# Substitutions in a minibinder against a response regulatory domain

The target is a response regulatory domain-containing protein from Pseudomonadota.

Target sequence: MDTTGMPFDVLIVEDNFIIGLDTEMILRDLGVASVRLATDASAALRAIDAQLPDFALIDVDLGNSSGYEVAAILAQRDVPFAFATGYAELQAPPPLLRGARIVGKPYTIDSLRNLLTRAK

Starting binder sequence: MREEAAEELFRQFLKPVRMVIERLRYEAEHGLGISEEVFREYRERVEILFRIFLEMVEELFKEEQ

Folding the sequences together gives this model.
């Protein structure tokens, strides 16, 4: 993390380009210095191999890819991450999300700020 | 085709708009009260999403010229 309390490099894993670009704009407005967007699990894994992110925001539903595969690799590398999920799953998270950080879509500036600056 | 690409971009824009609507409906139904500040932020997000959509559509049609 840098001196502002924000992670320096955040990886967004999101298959919707418009959502992804909006998310990047929010994160940059919050002070995240480096934001990378991966639109599927393969792209996310390549980004992780190139450079471990300081935090990752992973859409649970990546179309033909599973965000759970990306999360498993980040967990093995002790990289913090959160799952992004729709409103229904936020209310009743499936067992695979138990104990994980979860944020609901649609994001707001406040929801992402709270996620990234979480009190200990 | 450009038309198909533009339609796909529109579908990608509509997805987050639906998410906003679903969230607002839930909060209204559960008597949570949605602050004016929260309404303003959601409106602002939709406006930004639409602007991104229009810019991407414009880029598609600039490639013809």
């Amino acid at each position: 993390m840098d001196t502002t309390g924000m992670p320096f490099d955040v990886l967004i894993v999101e298959d919707n380009f418009i959502i992804g670009l909006d998310t990047e704009m929010i994160l940059r407005d919050l002070g995240v210095a480096s934001v990378r967007l991966a639109t599927d699990a393969s792209a996310a894994l390549r980004a992780i191999d190139a450079q471990l992110p300081d935090f990752a925001l992973i859409d649970v539903d990546l179309g033909n890819s599973s965000g759970y595969e990306v999360a498993a690799i980040l967990a093995q590398r002790d990289v913090p991450f959160a799952f992004a999920t729709g409103y229904a799953e936020l209310q009743a998270p499936p067992p695979l999300l138990r104990g994980a950080r979860i944020v609901g879509k649609p994001y707001t500036i406040d929801s992402l700020r709270n996620l990234l600056t979480r009190a200990k | 085709m450009r038309e198909e690409a533009a339609e796909e971009l529109f579908r990608q824009f509509l997805k987050p708009v639906r998410m906003v609507i679903e969230r607002l409906r839930y909060e209204a139904e559960h008597g949570l009260g949605i602050s004016e500040e929260v309404f303003r932020e959601y409106r602002e997000r939709v406006e930004i999403l639409f602007r991104i959509f229009l810019e991407m559509v414009e880029e598609l049609f600039k490639e013809e010229q």

All structures and binding effects here are computed, and would need confirming by experiment.

## L9H, V20E, R23L and L49Q

In the starting design, the first baseline, binder L9 grazes target I18. Binder V20, R23 and L49 rest against target P106, Y87 and the I18/D22 pair, respectively.

Together, these substitutions appear highly detrimental to predicted binding. No reliable complex emerges. Polar side chains at 20 and 49 may suit their nonpolar neighbors poorly, but neither is tested alone.

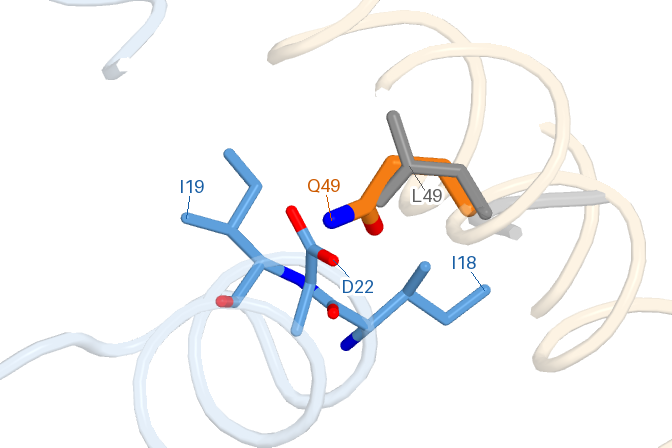
L49Q overlaid on the baseline pose, with the old side chain in gray, the new in orange and target I18, I19 and D22 in blue. The close-ups each come from a single predicted structure, whose polar contacts are dashed; a bond that most other predictions lack is treated as absent in the text.

## Q12L, P16A, R45M and I52E

Binder Q12 hydrogen-bonds with target N16 and F17, and binder P16 touches target I19. On the binder's second helix, R45 forms a salt bridge with target D22, while I52 lies against target I18, L21 and D22.

As for this combination, predicted binding suffers greatly, and the binder's placement is uncertain. Removing a salt bridge while bringing an acid near target D22 is one plausible cause.

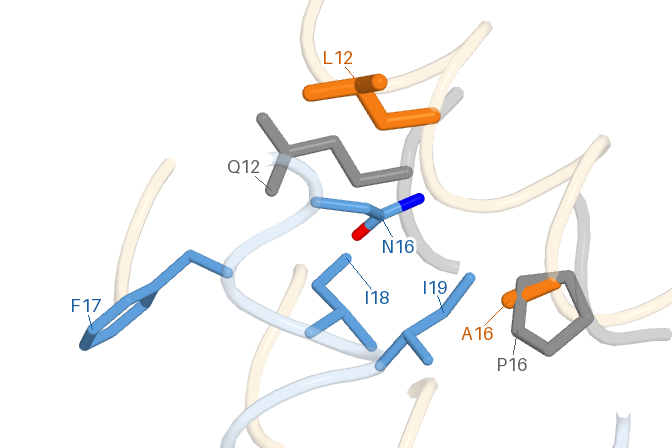
Q12L and P16A beside target N16, F17, I18 and I19.

## Y26V, E41W, R45H and I48K

Binder Y26 covers target Y87 and Q91, and binder E41 touches target T108 near the like-charged D110. Binder R45 pairs with target D22, and binder I48 meets target M25.

What these substitutions do to modelled binding is leave it much as it is. Binder V26 adds target A88, and binder W41 spreads across target P106 to T108. Binder H45 gives up the D22 salt bridge, but K48 forms one, which may compensate.

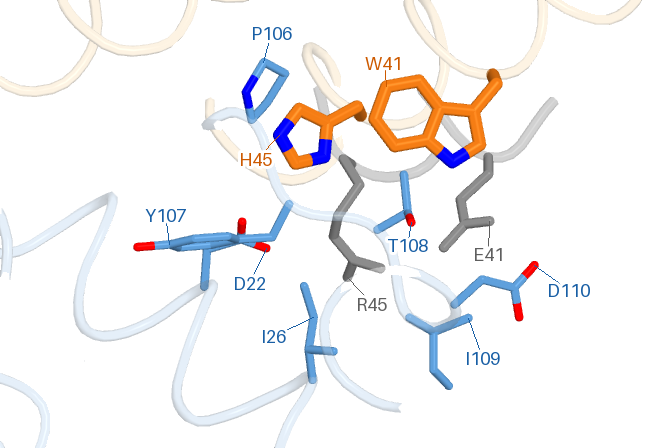
E41W and R45H with target D22, I26 and P106 through D110.

## E41K

This substitution reverses the charge of binder E41, which sits against target T108 and near D110.

When it is introduced into the baseline, predicted binding is essentially unchanged. Binder K41 forms a salt bridge with target D110 but leaves T108, so the gain and loss may cancel.

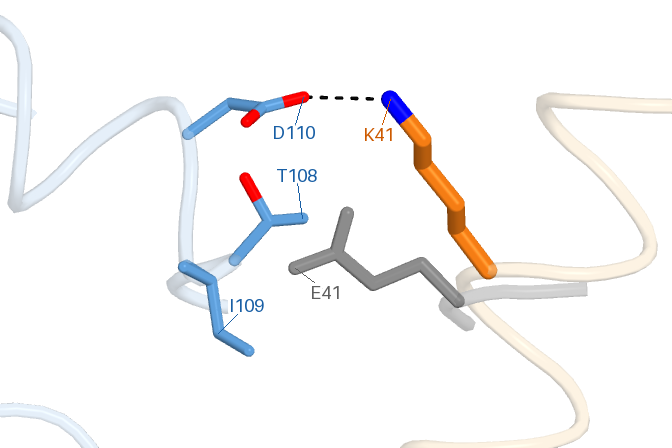
E41K near target T108, I109 and D110.

## F13L, M19F, Y26F and M56N

Binder F13 brushes target I18, and binder M19 lies on target K105 and P106. Binder Y26 contacts target Y87 and Q91, and binder M56 meets target F17.

Predicted affinity goes down. Binder F19 additionally reaches target G86, but binder F26 loses target Q91, and polar N56 now faces the target's F17 ring. That mismatch could contribute, though the effects cannot be separated.

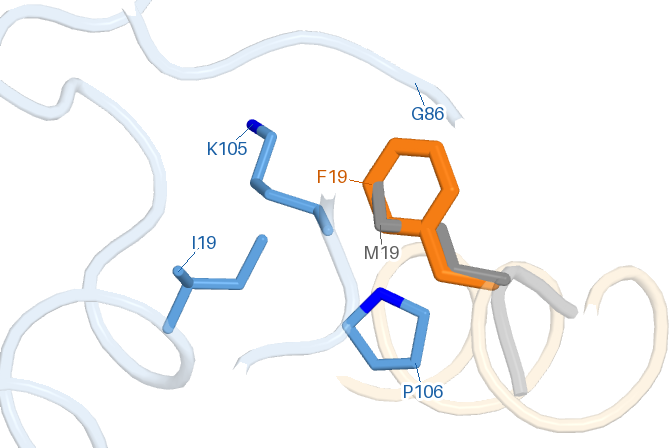
M19F with target I19, G86, K105 and P106.

## Y42F

This substitution removes the hydroxyl from binder Y42, which leans on target P106 and T108.

The mutant, set against the baseline, is predicted to be an equivalent binder. F42 holds no consistent contact with the target, suggesting that the tyrosine contributes little in this setting.

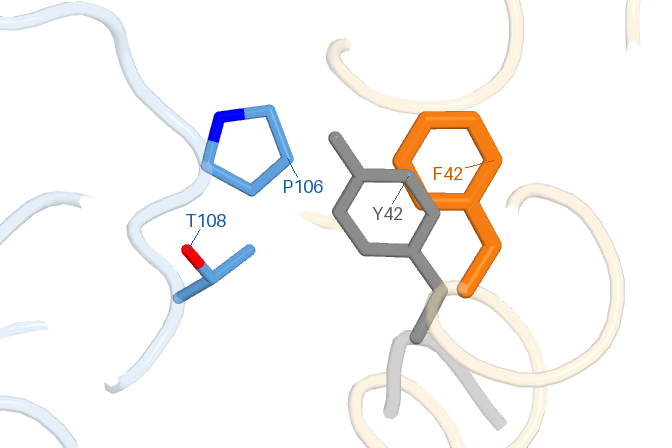
Y42F beside target P106 and T108.

## L9I, M19A and Y26L

Binder L9 lies at the edge of target I18. Binder M19 rests on target K105 and P106, and binder Y26 on target Y87 and Q91.

These substitutions appear inconsequential for computed binding. Binder A19 only skims P106, and binder L26 keeps just Y87. Binder R23 now reaches target P106, perhaps making up for the shorter side chain at 19.

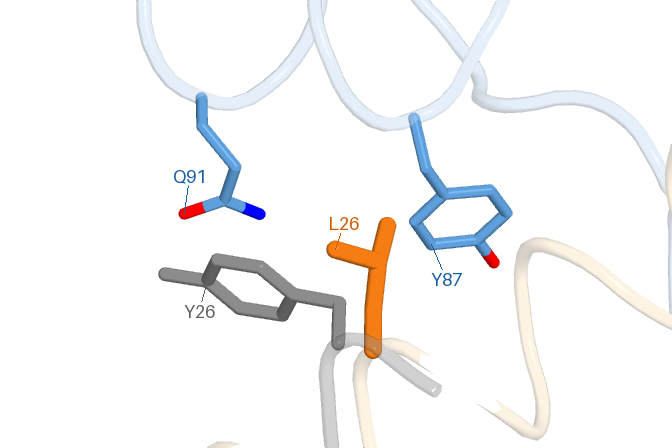
Y26L next to target Y87 and Q91.

## P16D, V20M, E41Q and I52E

Binder P16, V20 and E41 touch target I19, P106 and T108, respectively. Binder I52 sits against target I18, L21 and D22.

With this set, predicted binding suffers severely, and no dependable pose is found. Both new acids would lie near hydrophobic residues and target D22, so poor solvation and repulsion are possible causes.

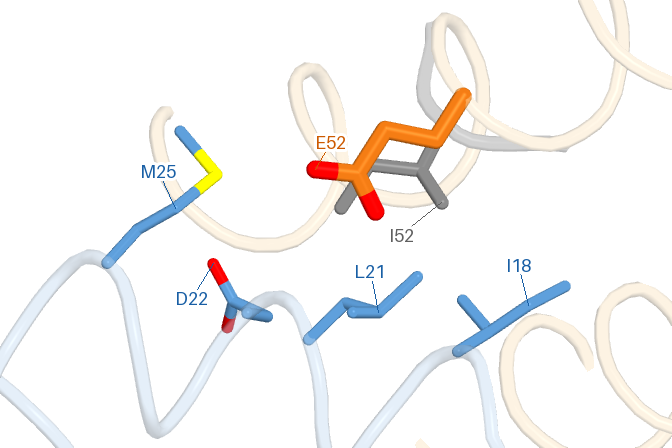
I52E overlaid on the baseline pose, with target I18, L21, D22 and M25.

## R23W, Y26F, E41D and F53L

Binder R23 and Y26 share target Y87, with Y26 also reaching Q91. Binder E41 contacts target T108, and binder F53 contacts target I18.

What the combination does to predicted binding is weaken it. The model settles on no clear arrangement, so contacts cannot explain the loss.

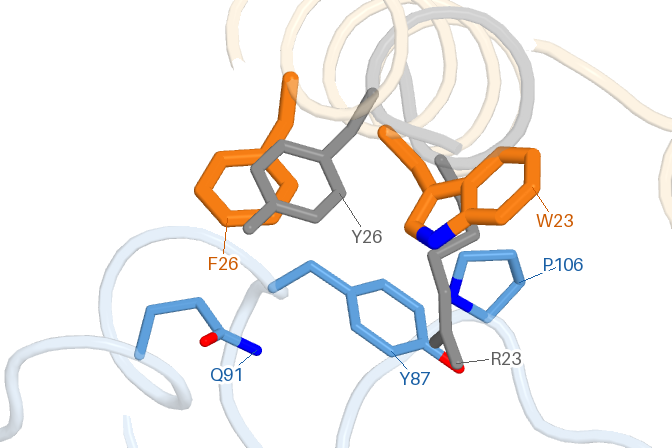
Y26F and R23W with target Y87, Q91 and P106.

## Y26I

A branched aliphatic side chain replaces the binder ring that lies on target Y87 and Q91.

When Y26I enters the baseline, expected binding stays about the same. Binder I26 retains Y87 and exchanges Q91 for A88, so this surface apparently does not need an aromatic partner at 26.

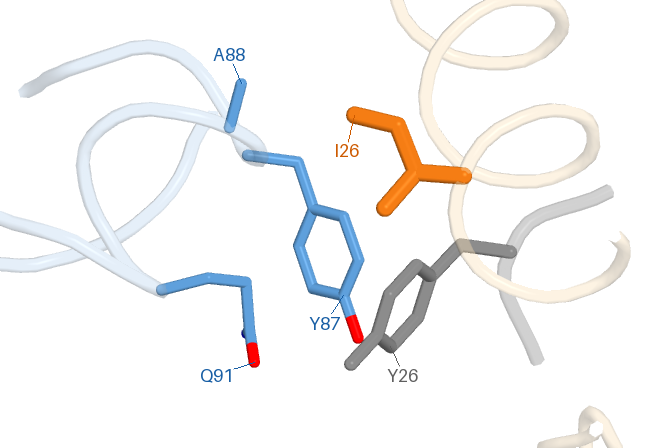
Y26I beside target Y87, A88 and Q91.

## K15E, P16Q, G33E and Y42F

Binder K15 sits near the like-charged target K105, and binder P16 touches target I19. Binder G33, in the loop, has no regular target contact, while binder Y42 meets target P106 and T108.

Predicted affinity goes up, and this mutant becomes the baseline. Binder E15 hydrogen-bonds to target N16, binder Q16 hydrogen-bonds to target D22, and both lie against target I19. Neither E33 nor F42 holds a contact, and binder I52 loses its packing. Relieved repulsion and new hydrogen bonds probably account for the gain, and removing proline may steady the helix, but no single substitution can be credited.

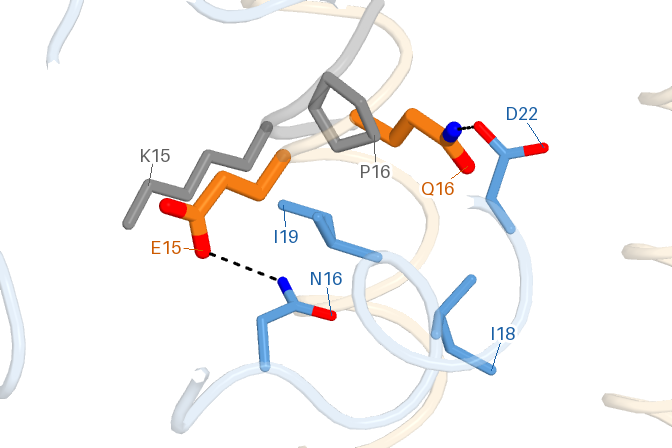
K15E and P16Q with target N16, I18, I19 and D22.

## R23H

In the new baseline, binder R23 spans target Y87 and P106.

The R23H mutant, compared with that baseline, is predicted to be a far weaker binder, with no trustworthy pose. A short, polar imidazole may cover these rings less well than arginine's long side chain.

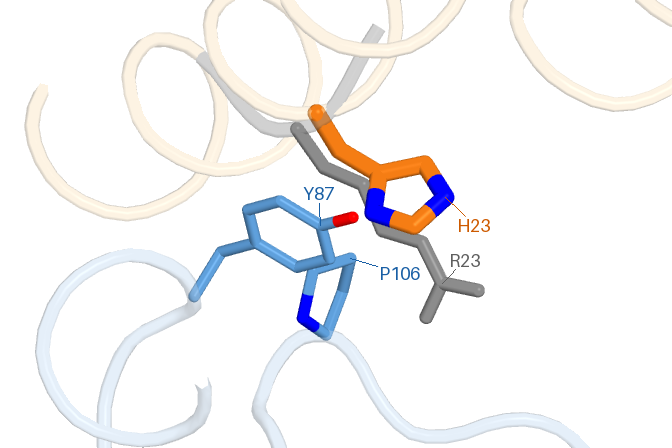
R23H near target Y87 and P106.

## R23F

The same binder arginine, resting on target Y87 and P106, now becomes phenylalanine.

R23F appears beneficial to predicted binding and is carried forward. F23 keeps both partners, and binder R45 gains a hydrogen bond to the target's Y107 backbone, although binder E27 loses its packing on Y87. A nonpolar ring probably suits the tyrosine and proline surfaces better than arginine or histidine does. Fit may also matter, since leucine and tryptophan occurred here in poorer combinations.

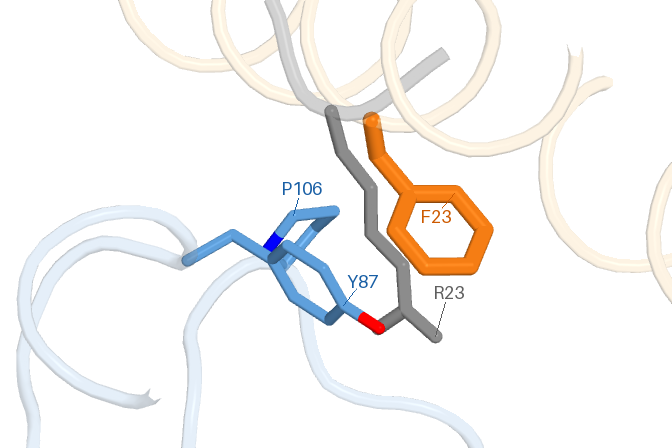
R23F with target Y87 and P106.

## Q16N, E41Q, I48V and I52L

Binder Q16 hydrogen-bonds to target D22, and binder E41 now hydrogen-bonds to the target's I109 backbone. Binder I48 contacts target M25, while binder I52 lightly touches target L21 and M25.

On these conservative substitutions, the prediction is that binding suffers sharply. No well-defined complex results. The shorter N16 might miss D22, and neutral Q41 might accept a hydrogen bond less well, but the cause is unresolved.

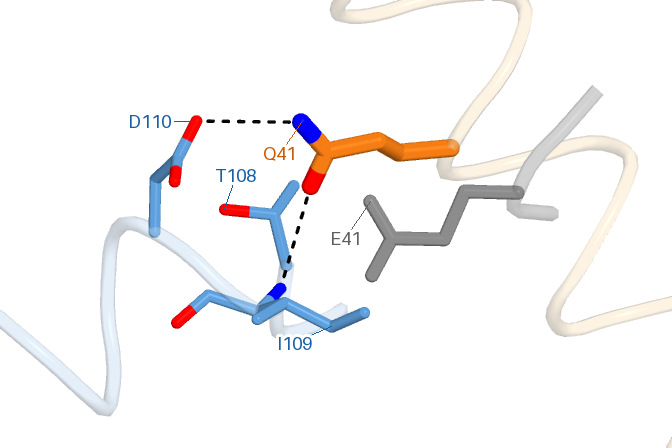
E41Q beside target T108, I109 and D110.

## Y26W

This substitution enlarges the binder ring that covers target Y87 and Q91.

What Y26W does to computed binding is leave it roughly as it is. W26 touches the same residues, so the extra ring surface seems to add nothing.

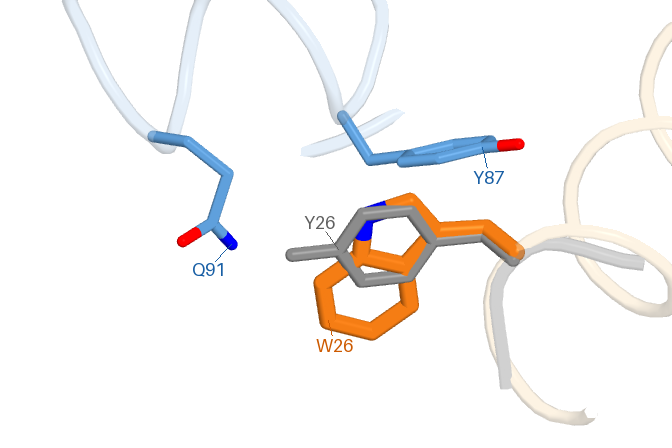
Y26W against target Y87 and Q91.

## Q12D

Binder Q12 packs against target N16 and I18, with backbone-involving hydrogen bonds to N16 and F17.

When Q12D is placed in the baseline, predicted binding is greatly weakened, and the pose becomes uncertain. Aspartate may be too short to reach the F17 backbone, and it brings negative charge near target D15.

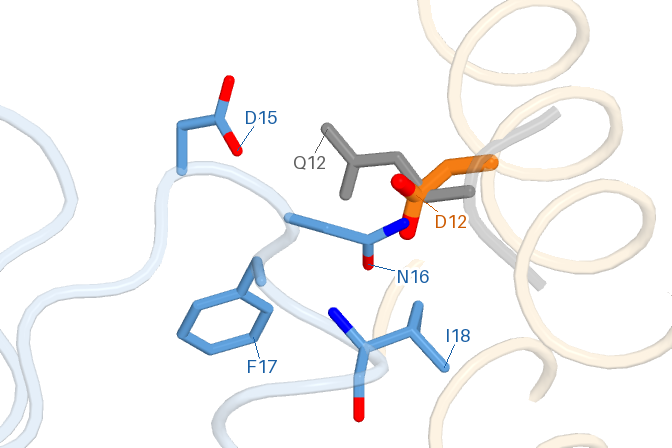
Q12D overlaid on the baseline pose, with target D15, N16, F17 and I18.

## L9K, Q12E, E27S and F42H

Binder L9 and E27 graze target I18 and Y87, respectively. Binder Q12 engages target N16 through I18, and binder F42 now rests on target P106 and T108.

Predicted affinity falls steeply. Binder E12 preserves glutamine's contacts, but binder S27 leaves Y87, binder H42 leaves T108, and binder Q16 loses its hydrogen bond to target D22. Together with Q12D, this suggests that negative charge at 12 is unfavorable, although the other substitutions may contribute.

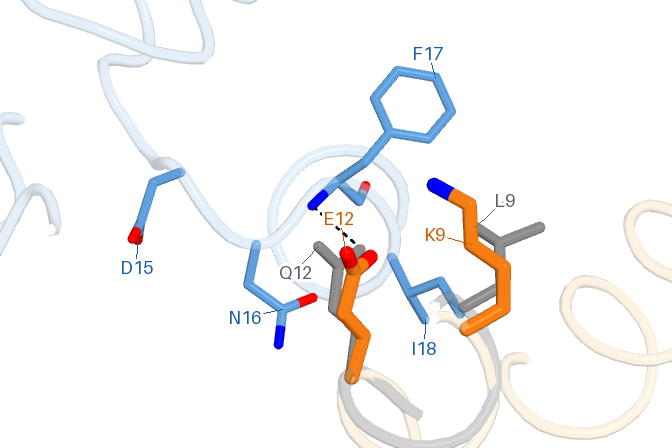
Q12E and L9K with target D15, N16, F17 and I18.

## V20F, Y26I and L54M

Binder V20 touches target P106, and binder Y26 touches target Y87 and Q91. Binder L54 makes no lasting target contact.

This mutant, set against the baseline, is predicted to be a stronger binder and replaces it. Binder F20 lies on P106, binder I26 meets Y87 and A88, and M54 still has no steady partner. Since Y26I alone was neutral earlier, better coverage of the proline by F20 is a reasonable but untested explanation.

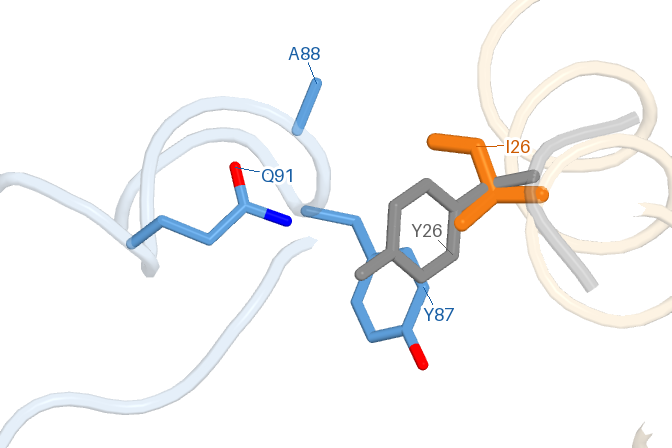
Y26I with target Y87, A88 and Q91.

## E41R

Binder E41 packs against target T108 and I109 and hydrogen-bonds to the I109 backbone.

E41R appears strongly detrimental to predicted binding, leaving no credible pose. Arginine's side chain cannot accept a hydrogen bond from a backbone NH. Lysine was tolerated here before that bond appeared, so the need for glutamate may depend on the rest of the design.

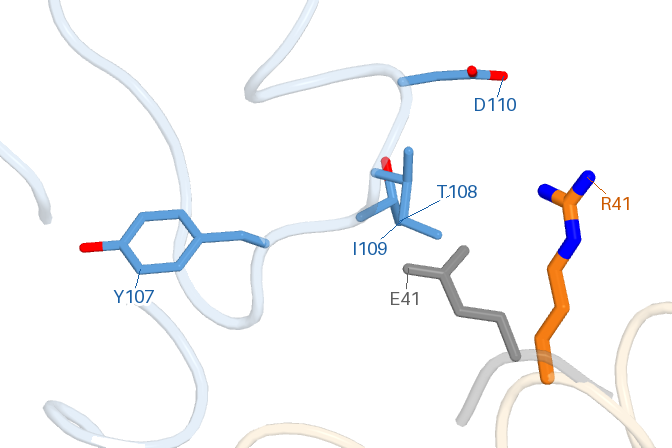
E41R overlaid on the baseline pose, with target Y107, T108, I109 and D110.

## What the target favors

The best design carries K15E, P16Q, V20F, R23F, Y26I, G33E, Y42F and L54M. It is predicted to bind far better than the starting design, with a confidently modelled interface.

Final binder sequence: MREEAAEELFRQFLEQVRMFIEFLRIEAEHGLEISEEVFREFRERVEILFRIFMEMVEELFKEEQ

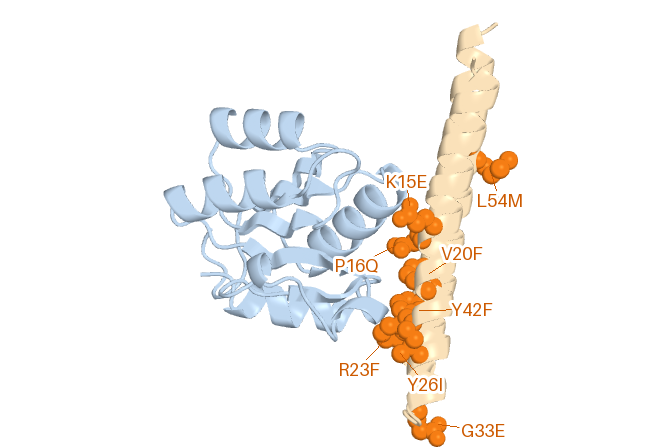
The final complex, with the target in pale blue, the binder in pale orange and side chains that differ from the start as orange spheres.

The predictions favor nonpolar cover over target Y87 and P106, supplied by binder M19, F20 and F23. The evidence is clearest for phenylalanine at 23, while position 26 accepts aliphatic or aromatic residues. Binder F13, I48, L49 and M56 provide further hydrophobic packing along target F17, I18 and M25.

The favored polar contacts are binder Q12 and E15 at the target's N16 region, binder Q16 and R45 at target D22, and binder E41 at the target's I109 backbone. Several of these are supported only by combined substitutions.

The predictions argue against aspartate at 12, histidine at 23 and arginine at 41. Less directly, they disfavor glutamate at 12 and 52 and polar residues at 20, 49 and 56, all of which occurred only in combinations predicted to bind more weakly.